# Mutating a nanobody against a (2Fe-2S)-binding protein

The target is a (2Fe-2S)-binding protein from Planctomycetota.

Target sequence: MNLDDPICLCHHVSLRKLLSFARRVQPKHPSQMADCLGAGTGCGWCIPTLSRIAEDPDGFRLDTSPEQYAAARKEYRRSGERPSLDDTNAPSGGEPNRDSP

Starting nanobody, numbered sequentially: QVQLVESGGGSVQAGGSLRLSCAASGRTFSELWMAWFRQAPGKERENVAVILAGGGFAYYAESVKGRFTISRDNAKNTVYLQMNSLKPEDTAVYYCAAQDYYSWGITSEYYYDYWGQGTQVTVSS

Predicted complex (target, then binder):
């Protein structure tokens, strides 16, 4: 995943915007990342990734391709279960499902 | 605790406009996620609009997009709903709601802990 690739696919929020937001705001709680263009408030797929960005924006890495990331999201929306992302910084397990508005 | 008081409801002809206000007191308003819900007679209460604490993101139900605008004034501890091009289908009791930012959800009433008493909006044809 590169800086211009979307992390929140529901609201089309790029990694660049999320990293910049996290560095500037230093959110006290991961859900405050939602103030960055509504990230995480749709289907909920990106919530674990947003939490990692909030926790350590300078150390964050996601080696998953945009295509693999989007495919895993499709499976999550279909089944409610999070496919594993093969990444050194990827969080394990899924957060509670949230329906997209 | 947070107390919410709506105002600005009333009757208007179709095509008209109304502006709802919701004054908040109690906790720090600038950290709350604010929403408007509405309930028409015989219908379930539904989300109309949401504005997050930063004020940079707003969500709208599909039925009101382009006609309604949610905004907030943190200096006045107030959230607004500007309703334009009103239709008879918009007739409902409108509720102001608030939540802390700990959930990621915005559209279900389950996410909102604080509610106003509601204000009636009636749109005649």
């Amino acid at each position: 995943m590169n800086l211009d690739d979307p992390i929140c696919l529901c609201h089309h929020v790029s990694l660049r915007k999320l990293l910049s937001f996290a560095r500037r705001v230093q959110p006290k709680h991961p859900s405050q990342m939602a103030d960055c263009l509504g990230a995480g408030t749709g289907c909920g797929w990106c919530i674990p990734t947003l939490s990692r960005i909030a926790e350590d924006p300078d150390g964050f890495r996601l080696d998953t391709s945009p295509e693999q990331y989007a495919a895993a999201r499709k499976e999550y929306r279909r089944s409610g279960e999070r496919p594993s992302l093969d990444d050194t910084n990827a969080p394990s397990g899924g957060e509670p499902n949230r329906d997209s508005p | 605790q947070v107390q919410l008081v709506e105002s600005g409801g009333g009757s208007v002809q179709a095509g008209g406009s109304l502006r709802l206000s919701c004054a908040a007191s109690g906790r720090t308003f600038s950290e709350l996620w604010m929403a408007w819900f509405r309930q028409a007679p015989g219908k379930e209460r539904e989300n109309v609009a949401v504005i997050l604490a930063g004020g940079g993101f707003a969500y709208y139900a599909e039925s009101v997009k382009g006609r309604f605008t949610i905004s907030r004034d943190n200096a006045k501890n107030t959230v607004y709903l500007q309703m334009n091009s009103l239709k008879p289908e918009d007739t409902a009791v409108y509720y102001c709601a608030a939540q802390d930012y700990y959930s990621w959800g915005i559209t279900s009433e389950y996410y909102y802990d604080y509610w106003g008493q509601g204000t009636q909006v009636t749109v005649s044809s």

All structures and binding outcomes here are computed predictions, not measurements.

## 1. Leu52Phe

Binder Leu52, in CDR2, rests against target Ala34. Given Leu52Phe, predicted binding drops sharply, and no reliable pose emerges. The space beside the helix carrying Ala34 is probably too tight for a rigid ring. The starting design remains the parent sequence.

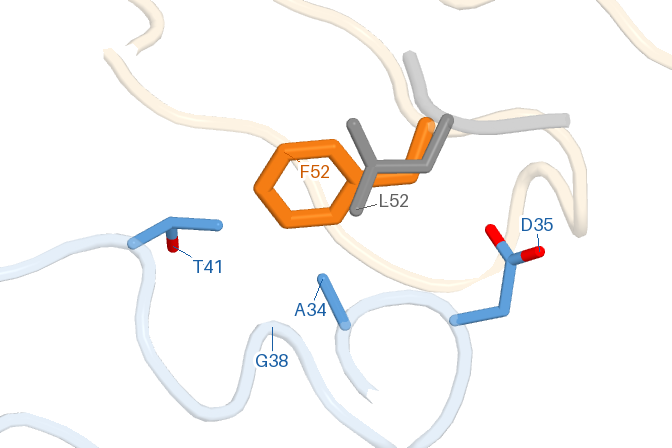
Leu52Phe near target Ala34, Asp35, Gly38 and Thr41, with the old side chain gray, the new one orange and target residues blue. The close-ups each come from a single predicted structure, whose polar contacts are dashed; a bond that most other predictions lack is treated as absent in the text.

## 2. Leu52Glu + Ser103Arg

Leu52 is mutated again, along with CDR3's Ser103, which grazes target Ser31. In the prediction, this mutant looks like a big step backward, with no settled placement. A carboxylate would suit neither nonpolar Ala34 nor its acidic neighbor Asp35, though the bulky arginine may share the blame.

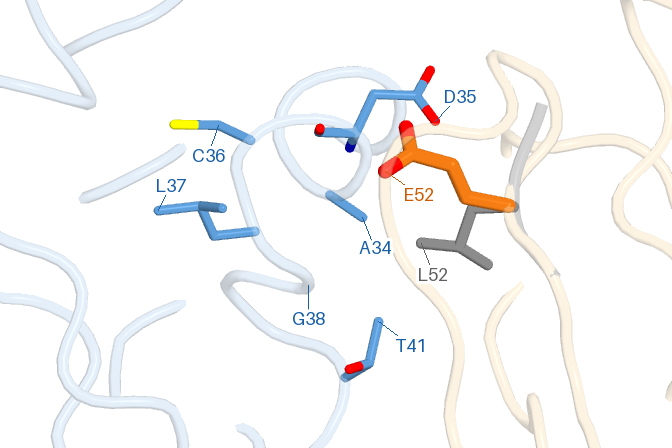
Leu52Glu, overlaid on the parent's pose, near target Ala34, Asp35 and Leu37.

## 3. Phe57Thr + Ser103Thr

Phe57, in CDR2, lies against target loop residues His11, Leu37 and Gly38, while Ser103 skims target Ser31. Against the parent sequence, the computed outcome is negative for binding, and the pose is uncertain. Threonine probably cannot cover the patch that the ring spans, but the two mutations are not separated here.

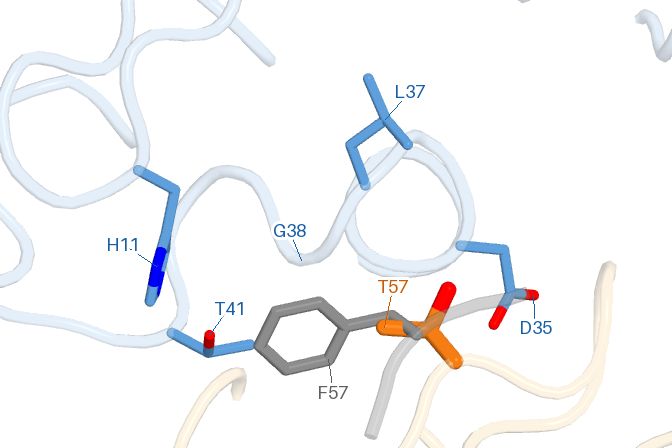
Phe57Thr near target His11, Leu37 and Gly38.

## 4. Trp33Glu + Trp104Ser

CDR1's Trp33 touches target Ala34. CDR3's Trp104 nestles among target Pro30, Ser31, Met33, Ala34, Gly40, Ile47 and Leu50. Together, these mutations severely compromise predicted affinity and leave no dependable pose. Replacing both large rings with polar groups likely removes much of the buried hydrophobic surface.

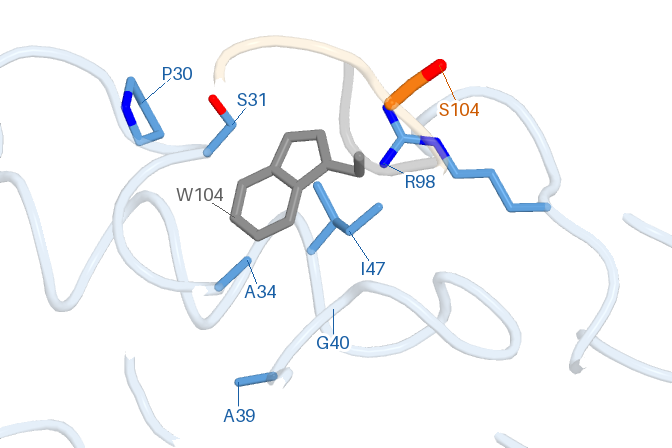
Trp104Ser, overlaid on the parent's pose, near target Pro30, Ala34 and Ile47.

## 5. Ile106Gln

Ile106, in CDR3, leans on target Thr41. With Ile106Gln, modeled binding falls steeply, and the complex cannot be placed with confidence. Even this small contact seems to matter, perhaps because a branched hydrocarbon fits against threonine better than a flexible amide does.

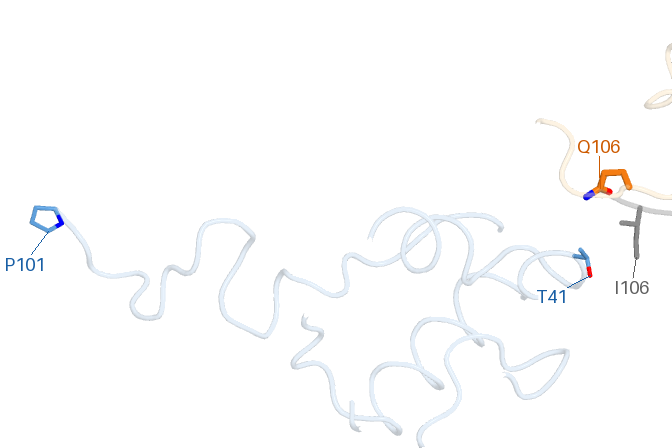
Ile106Gln near target Thr41 and Pro101.

## 6. Trp104Glu

Only Trp104 changes, in the hollow lined by target Pro30, Ile47 and Leu50. The mutant looks like a major setback for predicted binding and has no credible pose. Burying a charge among nonpolar side chains means shedding water with little in return, which suggests that this position is a hydrophobic anchor.

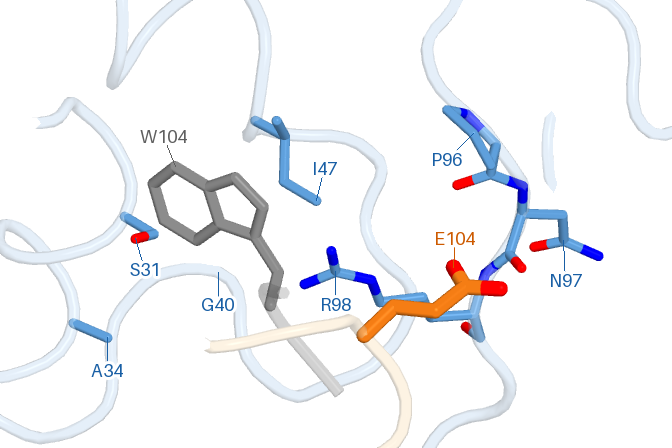
Trp104Glu, overlaid on the parent's pose, near target Ala34, Gly40 and Ile47.

## 7. Trp33Met + Tyr59Trp + Tyr101Arg + Ile106Asp

Trp33 contacts target Ala34, Ile106 contacts target Thr41, and CDR2's Tyr59 has no lasting partner. CDR3's Tyr101 makes a backbone hydrogen bond with target Ser31 and rests on Gln32. The computed outcome is strongly negative, with the binding mode unresolved. A polar residue at 106 is again a suspect, but any of these mutations could contribute.

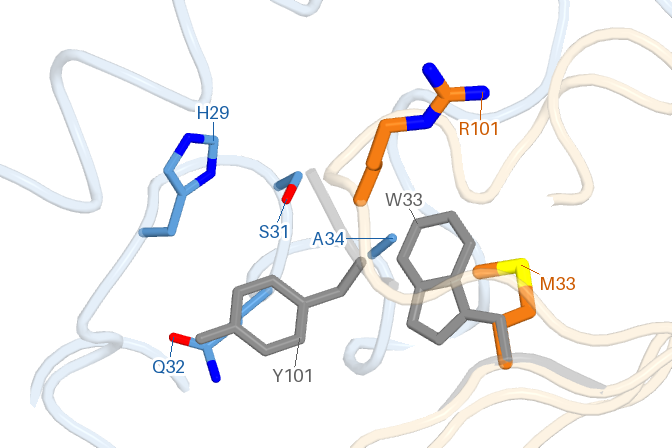
Tyr101Arg and Trp33Met, overlaid on the parent's pose, near target Ser31, Gln32 and Ala34.

## 8. Tyr101Pro

Tyr101, the partner of target Ser31 and Gln32, now changes alone. Introduced into the binder, Tyr101Pro improves predicted affinity. Proline keeps both the backbone hydrogen bond and the packing, so the contacts do not explain the gain. Its ring may stiffen CDR3 in a shape suited to binding. This variant becomes the parent sequence.

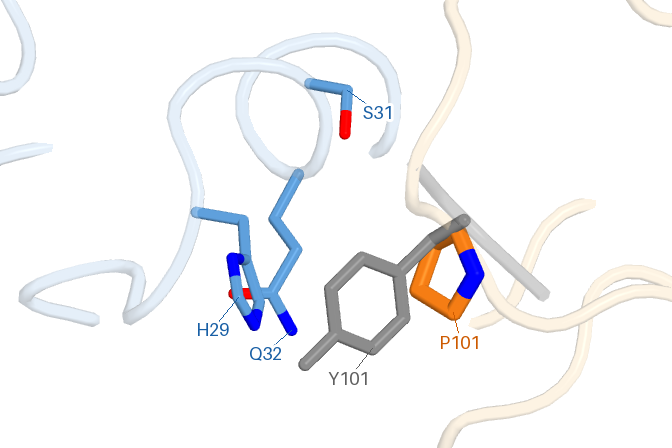
Tyr101Pro near target His29, Ser31 and Gln32.

## 9. Phe57Ile

Phe57 covers target His11, Leu37 and Gly38. Given Phe57Ile, predicted binding drops. Isoleucine keeps Leu37 and picks up Asp35, but loses His11 and Gly38. Binder Tyr59 gains a hydrogen bond to target Thr41, while Trp33 and Ala53 lose theirs to target Asp35, and Pro101 leaves target Gln32. Hydrophobicity alone seems insufficient here, where a flat ring may help seat the whole binder.

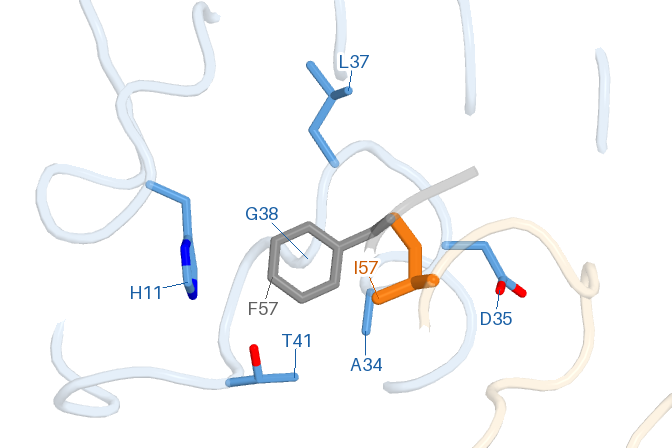
Phe57Ile near target His11, Asp35, Leu37 and Gly38.

## 10. Trp104Phe + Thr107Arg

Trp104 fills the hydrophobic hollow, while Thr107, also in CDR3, has no consistent contact. In the prediction, this mutant looks like an improvement.

Phe104 occupies the same hollow, exchanging target Met33 for Ala39. Arg107 packs against Asp99 in the target's C-terminal tail, forming a salt bridge and a backbone hydrogen bond. Binder Ile106 also bonds to Asp99 through the backbone, and Trp33 reaches target Ser31, although Pro101 loses target Gln32. The gain could come from the smaller ring, the charge pair or both. Both mutations enter the parent sequence.

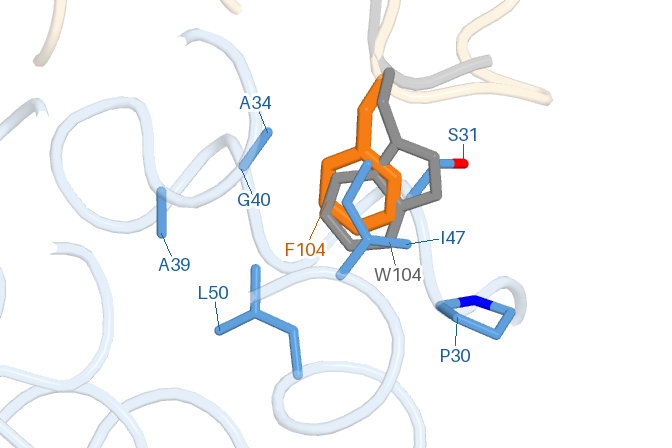
Trp104Phe near target Pro30, Ala39, Ile47 and Leu50.

## 11. Tyr102Ser + Ser103Leu

Tyr102, in CDR3, lies against target His29, and Ser103 brushes target Ser31. Compared with the parent sequence, the computed outcome is unfavorable for binding. Both new residues only graze Ser31, and position 102 no longer reaches His29. Losing that contact between rings is a plausible cause, though leucine may also carry a cost.

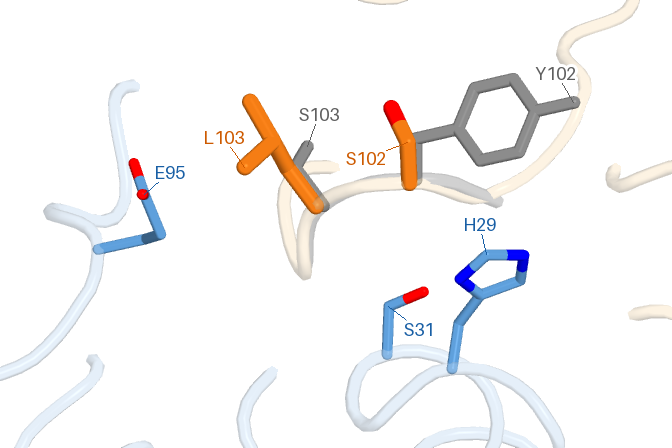
Tyr102Ser and Ser103Leu near target His29 and Ser31.

## 12. Gly54Thr

Gly54, in CDR2, has no persistent target contact in the current parent. With Gly54Thr, predicted affinity is essentially conserved. Threonine packs against target Asp35 and hydrogen-bonds to its backbone. There is evidently room for a side chain, but new contacts need not bring a net gain. The parent keeps glycine.

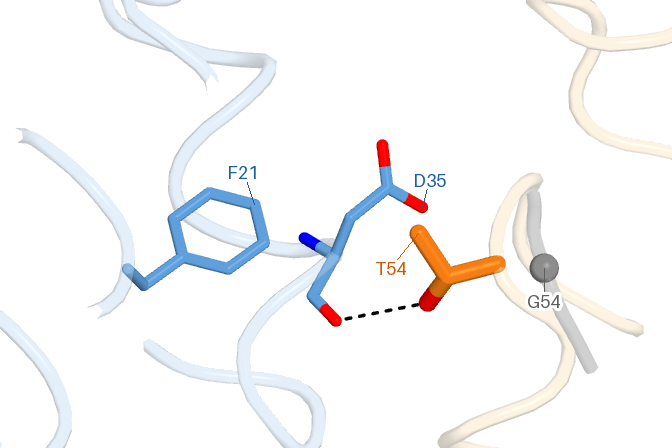
Gly54Thr near target Phe21 and Asp35.

## 13. Tyr102Leu + Gly105Lys + Ile106Leu + Arg107Gln

Within CDR3, Tyr102 meets target His29, Gly105 skims target Asn97 and Asp99, Ile106 touches target Thr41 and Asp99, and Arg107 pairs with Asp99. Given these mutations, modeled binding drops heavily, and no trustworthy pose remains. The variant removes a ring and a salt bridge while reshaping the loop around Phe104, so no single cause can be assigned.

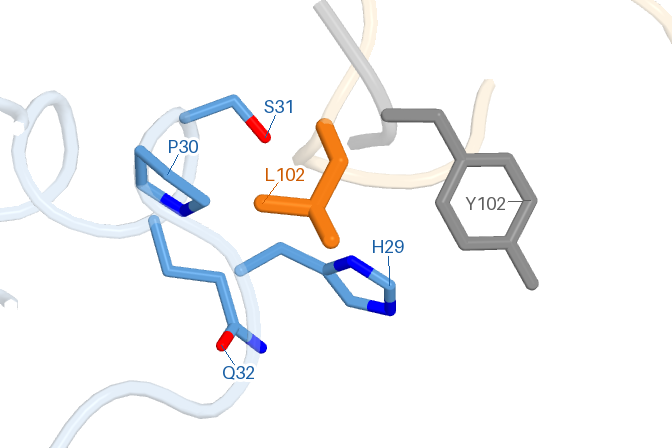
Tyr102Leu, overlaid on the parent's pose, near target His29, Pro30 and Ser31.

## 14. Ser103Thr

Ser103 makes only glancing contact with target Ser31. The Ser103Thr mutant looks like a step backward in predicted binding. Threonine touches Ser31 just as lightly, and binder Trp33 loses its packing on that residue. In this parent, the added methyl group may nudge the neighboring loops without adding a useful contact.

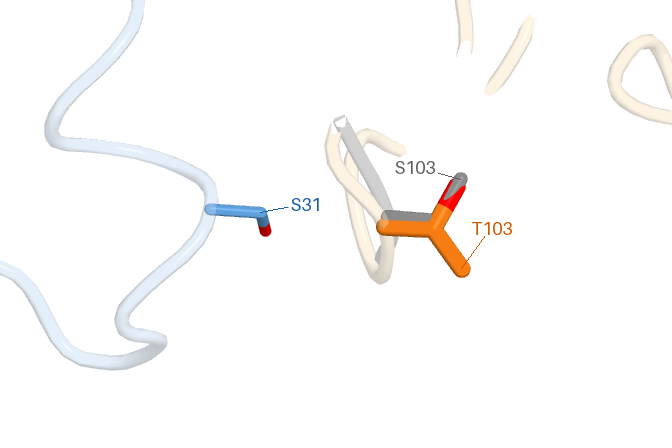
Ser103Thr beside target Ser31.

## 15. Phe57Ile + Phe104Gly

Phe57 spans target His11, Leu37 and Gly38, and Phe104 sits in the hollow by target Ile47 and Leu50. The computed outcome is deeply negative, with no convincing placement. Phe57Ile was already unfavorable alone in an earlier parent, and glycine presumably compounds this by leaving the hollow empty.

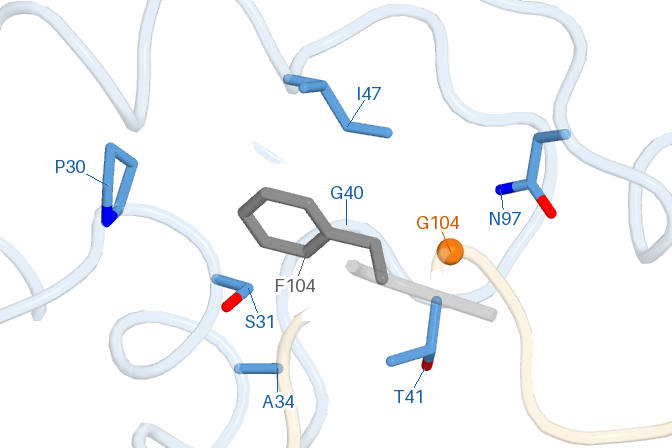
Phe104Gly, overlaid on the parent's pose, near target Pro30, Ala34 and Ile47.

## 16. Glu31Asp + Gly54Arg + Ser103Thr + Gly105Asp

CDR1's Glu31 and CDR2's Gly54 lack stable target contacts. Ser103 grazes target Ser31, and Gly105 grazes target Asn97 and Asp99. Introduced together, these mutations improve predicted affinity.

Arg54 stretches across target Phe21, Val25 and Asp35, with a backbone hydrogen bond to Asp35. Thr103 now makes a backbone hydrogen bond with target Ser31, while neither new aspartate finds a steady partner. Binder Trp33 gains packing on target Asp35, and Pro101 regains target Gln32. Ile106 and Arg107 lose their backbone bonds to target Asp99, and Arg107 also loses its packing there.

Arg54 is a plausible contributor, since its long side chain reaches nonpolar surface that threonine did not, but no variant isolates it. Ser103Thr was unfavorable alone, so it is either offset here or dependent on its surroundings. All four mutations are kept.

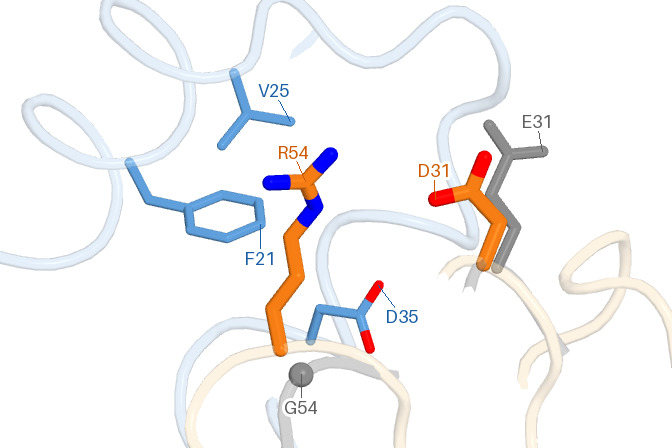
Gly54Arg and Glu31Asp, shown with target Phe21, Val25 and Asp35.

## The resulting design

The best design is variant 16, which carries Glu31Asp + Gly54Arg + Tyr101Pro + Ser103Thr + Trp104Phe + Gly105Asp + Thr107Arg. Its predicted binding is far better than the starting nanobody's, though its modeled interface is only moderately confident.

Final sequence: QVQLVESGGGSVQAGGSLRLSCAASGRTFSDLWMAWFRQAPGKERENVAVILARGGFAYYAESVKGRFTISRDNAKNTVYLQMNSLKPEDTAVYYCAAQDPYTFDIRSEYYYDYWGQGTQVTVSS

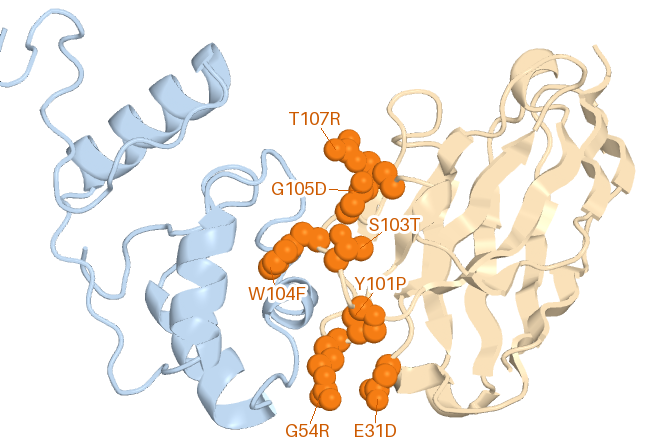
The final complex, with the target pale blue, the binder pale orange and the side chains that differ from the start as orange spheres.

## What this target wants from a binder

The predictions favor an aromatic anchor at binder position 104, phenylalanine or tryptophan, in the hollow around target Pro30, Ala34, Ile47 and Leu50. Around it, they favor Phe57 over target His11, Leu37 and Gly38, Leu52 against target Ala34, and Ile106 against target Thr41. Trp33, on target Ser31, Ala34 and Asp35, and Tyr102, on target His29, also seem worth keeping, although neither was mutated alone.

Hydrogen bonds center on target Ser31 and Asp35, largely through the backbone, and proline is favored over tyrosine at binder position 101. Arginines at 54 and 107 have more tentative support, since both arrived with other mutations and the Asp99 contacts largely fade in the final model.

The predictions argue against charged or tiny residues at 104, polar ones at 106, a bulky ring at 52, and small branched substitutes for the ring at 57.